The target was a CHRD domain-containing protein.

Target sequence: MKFPSTMLGFVAAIALSSAAAQAQEPLGPKNNYITVTASPGLVNFALKPSGISPGSAPVSITTTWQIENGAPQVTLYAYFSNPAAALSSVSGGQIPSSKVSGQVGAGPFSPFTGVGPFSAGSSLAIFKQKVKGDKKVTRTDTLDLQIDTAGLNLSPGTYTGVLRIQAQAL

Starting nanobody binder, numbered sequentially along the chain: QVQLVESGGGLVQPGGSLRLSCAASRSVSSMIVVGWYRQAPGKERESVASHILYSSPEYADSVKGRFTISRDNAKNTVYLQMNSLKPEDTAVYYCTTFDAEEERPSWGQGTQVTVSS

This is the structural model for those sequences.
């Protein structure tokens, strides 16, 4: 299908949404807790009609916990709720999570196809860390995003999705 | 679910101006993306303007320099200011947003713009 002249370019936005879950009640006078925040709250993409397009900025994810004897580890995942439509447009185009990739720190870019924590096939593990002692721990991780539009035959327009950042102390 | 209601359409002479309004049921200051699409008779829907939060607005080439999208947080409304209107701008105009809670697009009912002598 031909479109009459360029109407809008191909653009995308991924909003970051973070949440944390605790598996166990605190023991003694201290509470178990885990928190996670991500910045920036939104990553933009100037999409190629076909090919790899990087996000506008890396995402900095700060995870803080204090866990007394209970949870063996803290895990951090990033995931899309629907692997078939990680991003979508008002005209009905969809970008599956397998076409979105993340780079954790200096690691490789890996597609969002992981099964944890929710067995959806739309996640990327950021870290797993054993809980040692009962002290407050803070760590910061960097996630770079890219979208590969090759083979999708997308219409021009704006594609929007939510990447959920899930921290768990289970 | 976000509800969007367009208004401000009508008949205007070539070279005239109109401002379309889109009243939203949720705060426009927190909408990740807002946009305007149009559909002329016998044609497919086309994107006219979009605004991703914290970015510059984007426009179709056919309307650049003539149309301006904006948000008015106090009135909870998205606007499309249309200047120097041409007969080829005649269409039904639809307000759009991405509903982050439903994780899907939302549309208004549309408002008719007719540019004719």
């Amino acid at each position: 299908m031909k479109f009459p002249s360029t109407m809008l370019g191909f653009v995308a936005a991924i909003a970051l949404s973070s949440a944390a879950a605790q598996a166990q009640e605190p023991l003694g006078p201290k509470n178990n807790y885990i928190t996670v925040t991500a910045s920036p709250g939104l990553v933009n993409f100037a999409l190629k009609p076909s090919g790899i397009s990087p996000g506008s900025a890396p995402v900095s994810i700060t995870t803080t916990w204090q866990i007394e004897n209970g949870a063996p580890q803290v895990t951090l995942y990033a995931y899309f709720s629907n692997p078939a439509a990680a991003l979508s447009s008002v005209s009905g185009g969809q970008i599956p999570s397998s076409k979105v990739s993340g780079q954790v720190g200096a690691g490789p870019f890996s597609p969002f196809t992981g099964v944890g924590p929710f067995s959806a096939g739309s996640s990327l593990a950021i870290f797993k860390q054993k809980v040692k002692g009962d002290k407050k721990v803070t760590r910061t991780d960097t996630l770079d995003l890219q979208i590969d539009t090759a083979g999708l035959n997308l219409s021009p327009g704006t594609y929007t999705g939510v990447l959920r950042i899930q921290a768990q102390a289970l | 679910q976000v509800q969007l209601v367009e208004s401000g359409g009508g008949l205007v002479q070539p070279g005239g101006s109109l401002r379309l309004s889109c009243a939203a049921s949720r705060s426009v200051s927190s909408m990740i993306v807002v946009g305007w699409y149009r559909q002329a008779p016998g044609k497919e829907r086309e994107s006219v303007a979009s605004h991703i939060l914290y970015s510059s607005p984007e426009y179709a080439d056919s309307v650049k320099g003539r149309f301006t999208i904006s948000r008015d947080n106090a009135k909870n409304t998205v606007y499309l200011q249309m200047n120097s209107l041409k007969p080829e701008d005649t269409a039904v105009y639809y307000c759009t947003t991405f509903d982050a809670e439903e994780e899907r697009p939302s549309w208004g009912q549309g408002t008719q713009v007719t540019v004719s002598s």

All structures and binding effects described here were predicted by computation, not measured.

The first mutant was A100M, in the binder's CDR3, where Ala100 only grazed the target's Val162 and Arg164. It was predicted to improve binding greatly and became the working design. Met100 packed against the target's Ala15 and Val162. Its long, flexible, nonpolar side chain probably covered a hydrophobic patch on these strands that the methyl group of alanine could hardly reach.

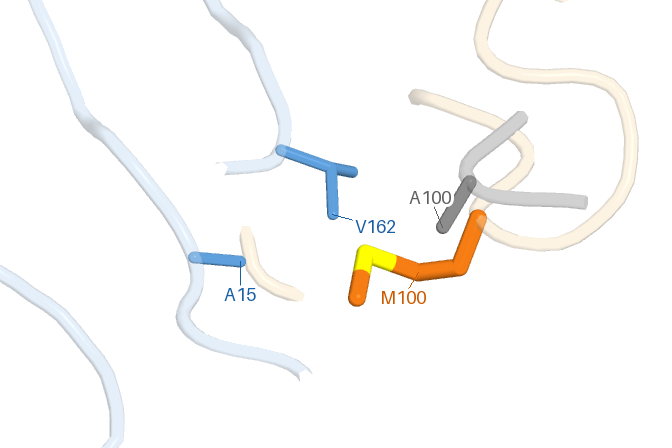
A100M, with the old side chain in gray, the new one in orange, and target residues Ala15 and Val162 in blue. The close-ups each come from a single predicted structure, whose polar contacts are dashed; a bond that most other predictions lack is treated as absent in the text.

Y54I+S55F changed neighbouring CDR2 residues: Tyr54, which brushed the target's Leu42, and Ser55, which lay in marginal contact with the target's Asn44. The pair was predicted to be severely damaging and was dropped. No reliable bound arrangement emerged. Removing the tyrosine ring or crowding the serine's site with phenylalanine could have been responsible, but the effects could not be separated.

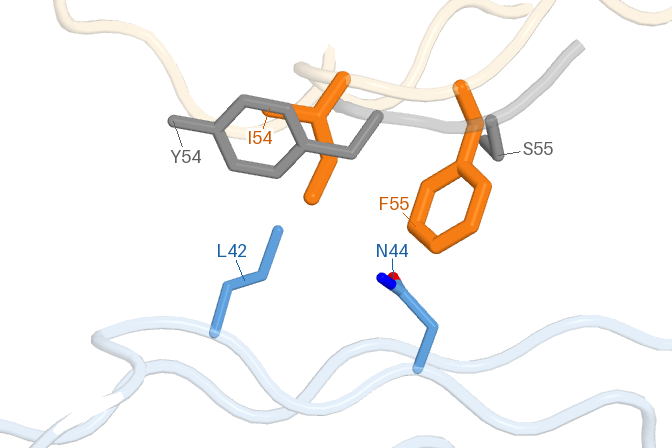
Y54I+S55F, shown with target residues Leu42 and Asn44.

In P105V, valine replaced a CDR3 proline that rested against the target's Ser89 and Val90. The mutation was predicted to impair binding greatly, so Pro105 stayed. The mutant could not be placed on the target with confidence. Since valine is also small and nonpolar, the loss suggested a need for proline's ring shape or the restraint it puts on the backbone.

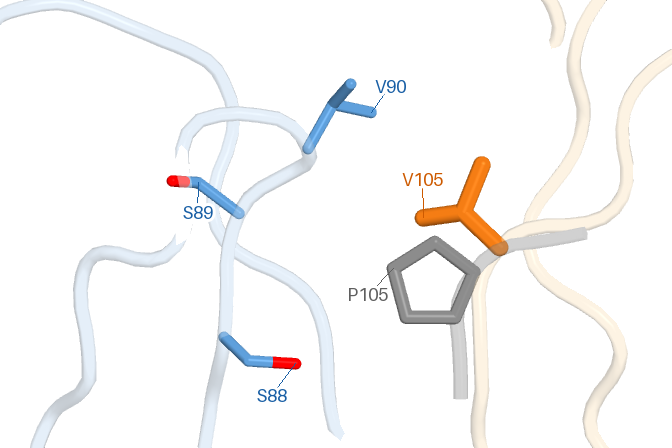
P105V beside target residues Ser88, Ser89 and Val90.

V33T altered CDR1, where Val33 lay against the target's Thr160. This mutation was predicted to be advantageous and joined A100M in the working design. Thr33 formed a hydrogen bond to the target's Thr160 and packed against its Thr158. Threonine has nearly the shape of valine, with a hydroxyl in place of a methyl group, so it probably preserved the fit while giving a polar target side chain a partner.

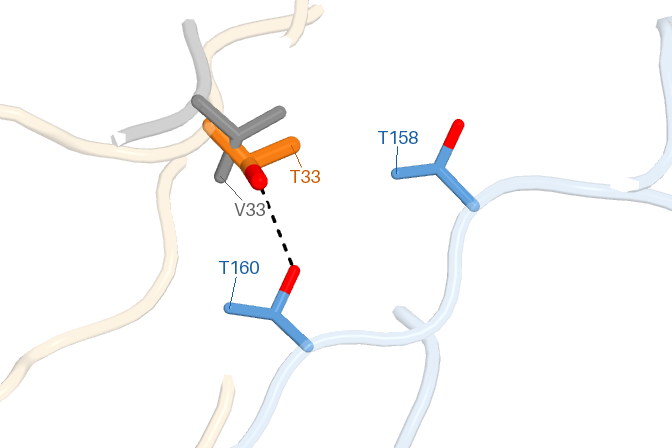
V33T, shown with target residues Thr158 and Thr160.

The next mutant was E103N. In CDR3, Glu103 made a salt bridge with the target's Arg164, hydrogen-bonded to its Ser81 and leaned on its Val162. A large loss of binding was predicted, and glutamate was retained. There was no dependable model of the mutant complex. Asparagine is neutral and shorter, so it could not have kept the salt bridge and may have fallen short of the other partners.

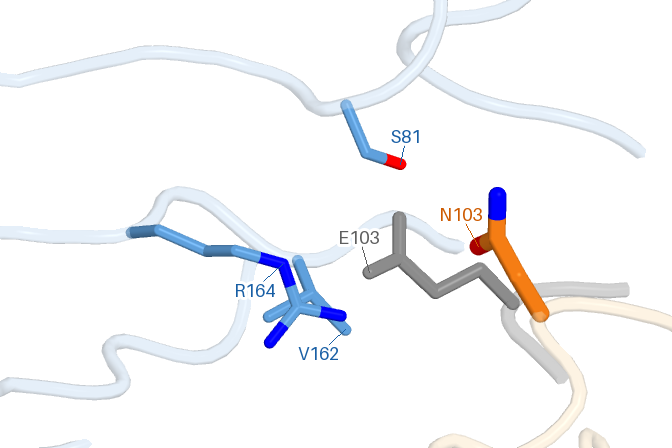
E103N, with target residues Ser81, Val162 and Arg164.

Y59E put an acidic residue in place of CDR2's Tyr59, which made only glancing contact with the target's Met7 and Leu8. It was predicted to impair binding and was not kept. Glu59 still skimmed the target's Leu8, while the binder's Glu58 gained a hydrogen bond to the backbone of the target's Gly9. The contacts did not clearly explain the loss, though a charge beside nonpolar side chains may have been unfavorable.

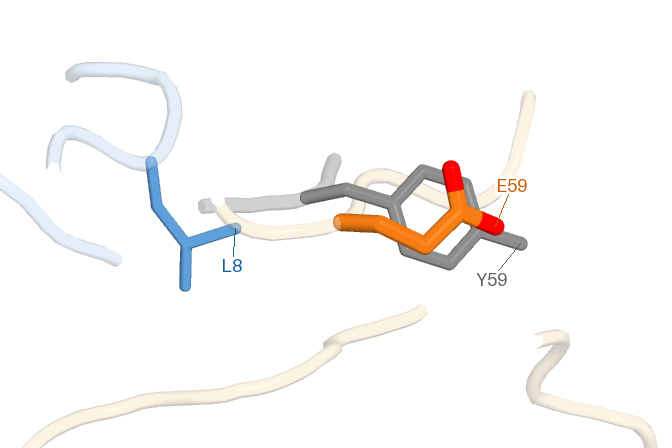
Y59E near target residue Leu8.

P105M returned to the CDR3 proline seated against the target's Ser89 and Val90. The change was predicted to be highly damaging, leaving the working design as it was. Met105 kept the contact with Val90 but not with Ser89. Elsewhere, the binder's Met100 reached the target's Ser17, and the binder's Asp61 stopped packing against the target's Thr6. These scattered shifts suggested that removing the proline had changed how the loop, and perhaps the whole binder, sat.

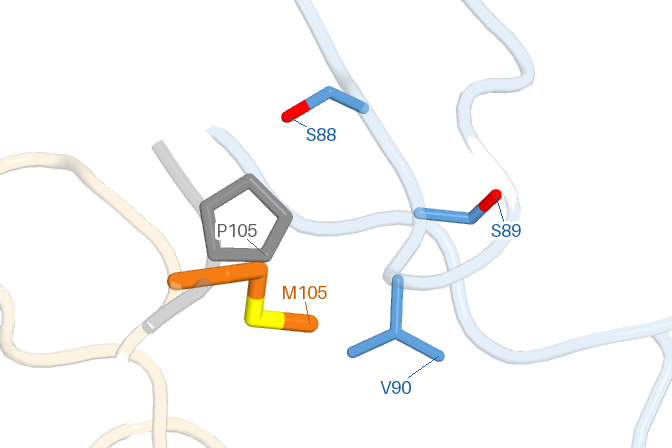
P105M, shown with target residues Ser88, Ser89 and Val90.

S55H enlarged the CDR2 serine that lightly touched the target's Asn44. Binding was predicted to be greatly impaired, and the mutation was discarded. His55 nevertheless packed against Asn44 and hydrogen-bonded to it, while the binder's Asp61 lost its packing with the target's Thr6. The contacts alone did not account for so large an effect. Accommodating a bigger side chain may have cost more than the new hydrogen bond returned.

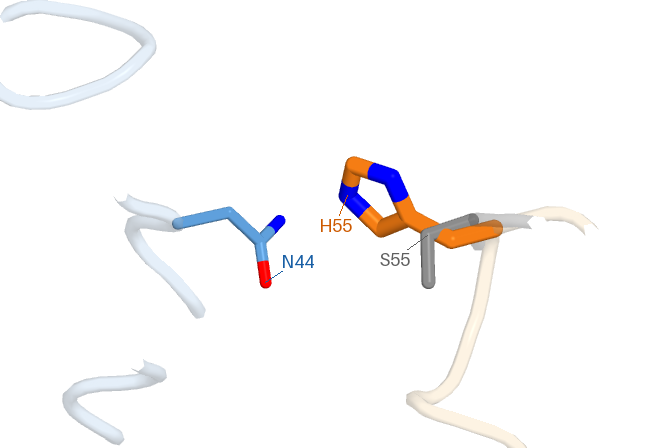
S55H beside target residue Asn44.

S55L+P105L placed leucine both at the binder's Ser55, on the fringe of the target's Asn44, and at its Pro105, against the target's Ser89 and Val90. The combination was predicted to be very damaging, and neither mutation was carried forward. The binder's position on the target was left uncertain. Earlier mutants made both added bulk at position 55 and loss of the proline plausible causes, but this pair could not distinguish them.

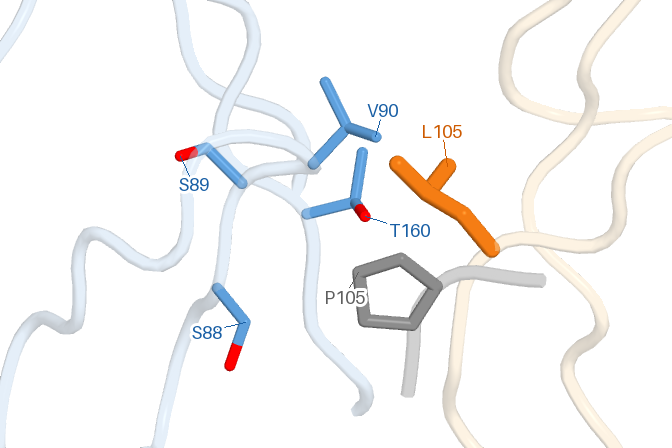
The P105L mutation of S55L+P105L, with target residues Ser88, Ser89, Val90 and Thr160.

P105L was then made alone, again removing the ring that met the target's Ser89 and Val90. It was predicted to impair binding severely and was set aside. Leu105 contacted the target's Ser88, Ser89 and Val90, but packing shifted elsewhere. The binder's Ile32 left the target's Leu42, its Thr33 left the target's Thr158, and its Ile52 traded the target's Val11 for Leu42. Broader local contact apparently could not substitute for the loop geometry that proline supplied.

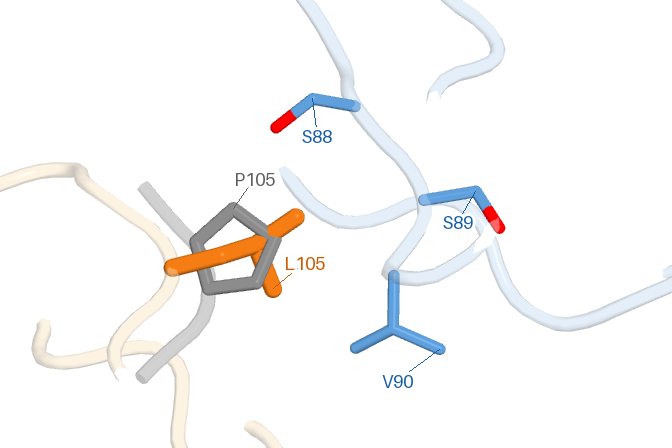
P105L alone, with target residues Ser88, Ser89 and Val90.

I32L+T96N combined mutations in CDR1 and CDR3. The binder's Ile32 nestled among the target's Ala15, Leu42 and Thr160, and its Thr96 lay against the target's Val90. The prediction was a large impairment of binding, so both original residues stayed. No convincing complex was obtained. Leucine's different branching may have spoiled the fit, or the more polar asparagine may have suited Val90 poorly, but neither was tested alone.

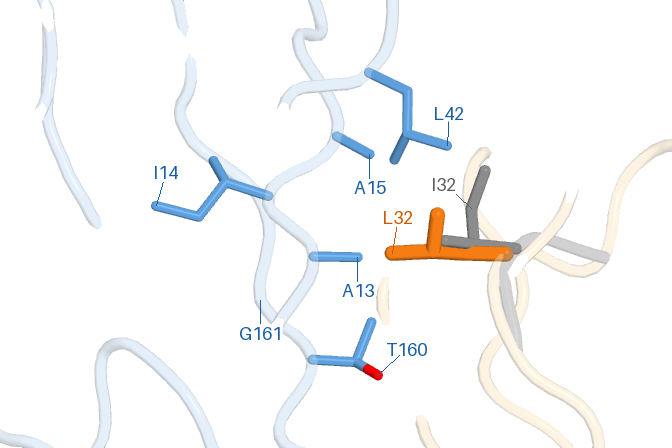
The I32L mutation of I32L+T96N, overlaid on the earlier design's pose, with target residues including Ala15, Leu42 and Thr160.

E102D shortened an acidic CDR3 residue, Glu102, that had no persistent contact with the target. It was predicted to improve binding and entered the working design. Asp102 had no lasting target partner either, yet the binder's framework residue Trp107 gained a hydrogen bond to the backbone of the target's Val90. The binder's Ile52 took over from Ile32 against the target's Leu42, while the target's Thr158 lost its packing with the binder's Thr33 and a hydrogen bond with the binder's Ser50. The benefit was presumably indirect, perhaps through a change in the shape of CDR3.

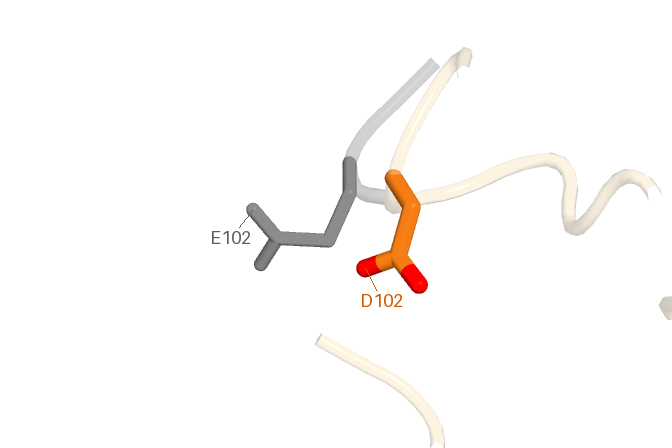
E102D, with no target residue near enough to be drawn.

F98G removed the CDR3 aromatic ring that lay over the target's Thr160 and Gly161. This was predicted to be highly damaging, and Phe98 was kept. The mutant had no well-defined placement on the target. A glycine in a target strand leaves a flat, open surface that a ring can cover, so the mutation probably sacrificed that packing and may also have loosened the binder's loop.

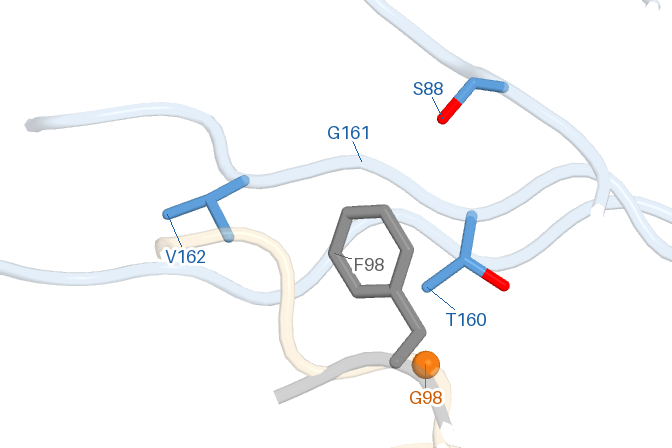
F98G, overlaid on the earlier design's pose, with target residues Ser88, Thr160, Gly161 and Val162.

F98I exchanged the same ring, with its contacts to the target's Thr160 and Gly161, for a branched aliphatic side chain. The mutant was predicted to bind far more weakly and went no further. Ile98 met the target's Ser88 and Val90 instead, and the binder's Ile52 picked up the target's Ala13 and Thr160. Hydrophobicity alone seemed insufficient at position 98, where the reach and flat face of phenylalanine probably mattered.

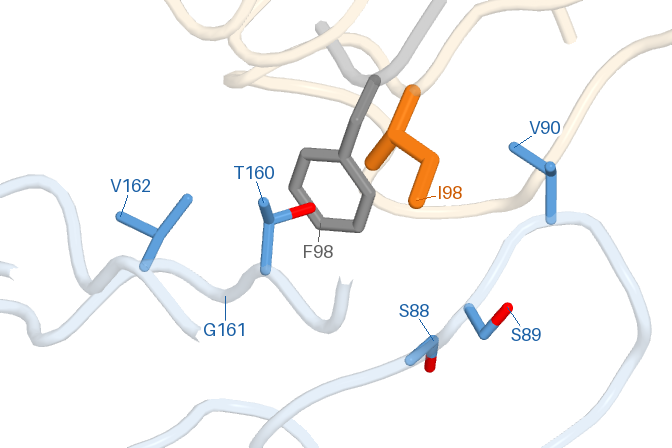
F98I, with target residues Ser88 to Val90 and Thr160 to Val162.

S50V+L53M changed CDR2, where Ser50 by then had no stable target contact and Leu53 only brushed the target's Leu42. The pair was predicted to be advantageous, and both mutations were adopted. Val50 packed against the target's Leu8, and Met53 against its Leu42. The binder's Ile52 also gained contact with the target's Ala13, and its Met100 made a backbone hydrogen bond with the target's Arg164. Better nonpolar coverage of the leucines was a likely reason, although neither mutation could be credited individually.

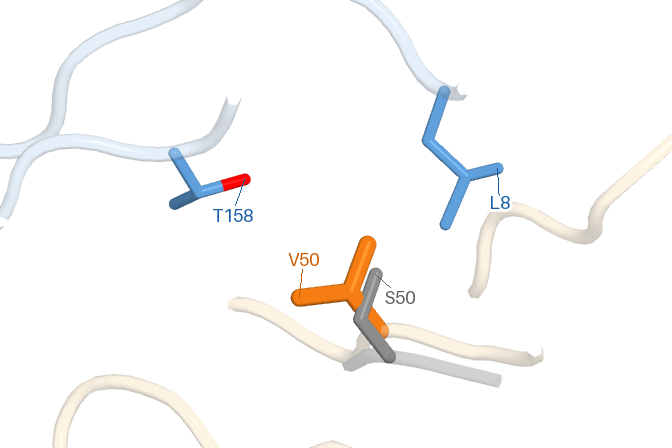
The S50V mutation of S50V+L53M, with target residues Leu8 and Thr158.

The best design overall was therefore V33T+S50V+L53M+A100M+E102D. It was predicted to bind far better than the starting nanobody, and its interface was modelled with confidence.

Final sequence: QVQLVESGGGLVQPGGSLRLSCAASRSVSSMITVGWYRQAPGKERESVAVHIMYSSPEYADSVKGRFTISRDNAKNTVYLQMNSLKPEDTAVYYCTTFDMEDERPSWGQGTQVTVSS

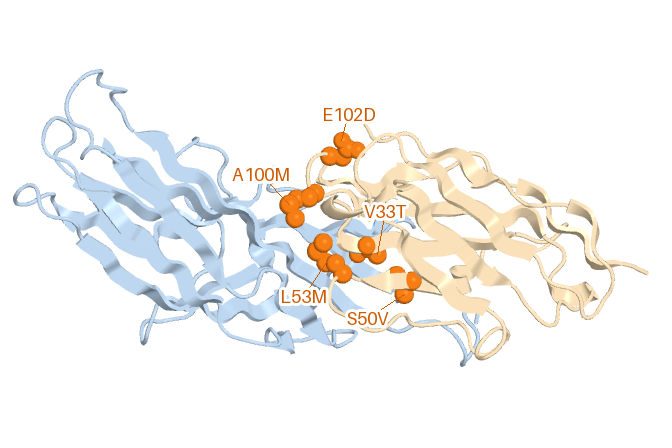
The whole final complex, with the target in pale blue, the binder in pale orange and the side chains that differ from the start as orange spheres.

Taken together, the predictions favored a binder anchored by CDR3. They called for a flat aromatic ring at position 98 over the target's Thr160 and Gly161, a long nonpolar side chain at 100 against the target's Val162, and glutamate at 103 to reach the target's Arg164 and Ser81. Proline was preferred at 105, where it joined the binder's Tyr37, Thr96 and Trp107 around the target's Val90. At binder position 102, which lacked steady contact, aspartate was favored over glutamate.

In the other loops, the predictions favored matching the polarity of the surface opposite. A small hydroxyl-bearing residue at binder position 33 suited the target's Thr160. Largely nonpolar binder side chains covered the nearby patches: Ile32 on the target's Ala15, Val50 on its Leu8, and Ile52, Met53 and Tyr54 around its Leu42, though their individual contributions were not isolated.

The changes to avoid in the binder, according to the predictions, were replacing Pro105, removing the ring of Phe98, swapping Glu103 for a shorter neutral residue, putting an acid at position 59 and, probably, adding bulk at position 55. New contacts alone did not guarantee better predicted binding, and every advantageous mutant left Phe98, Glu103 and Pro105 in place.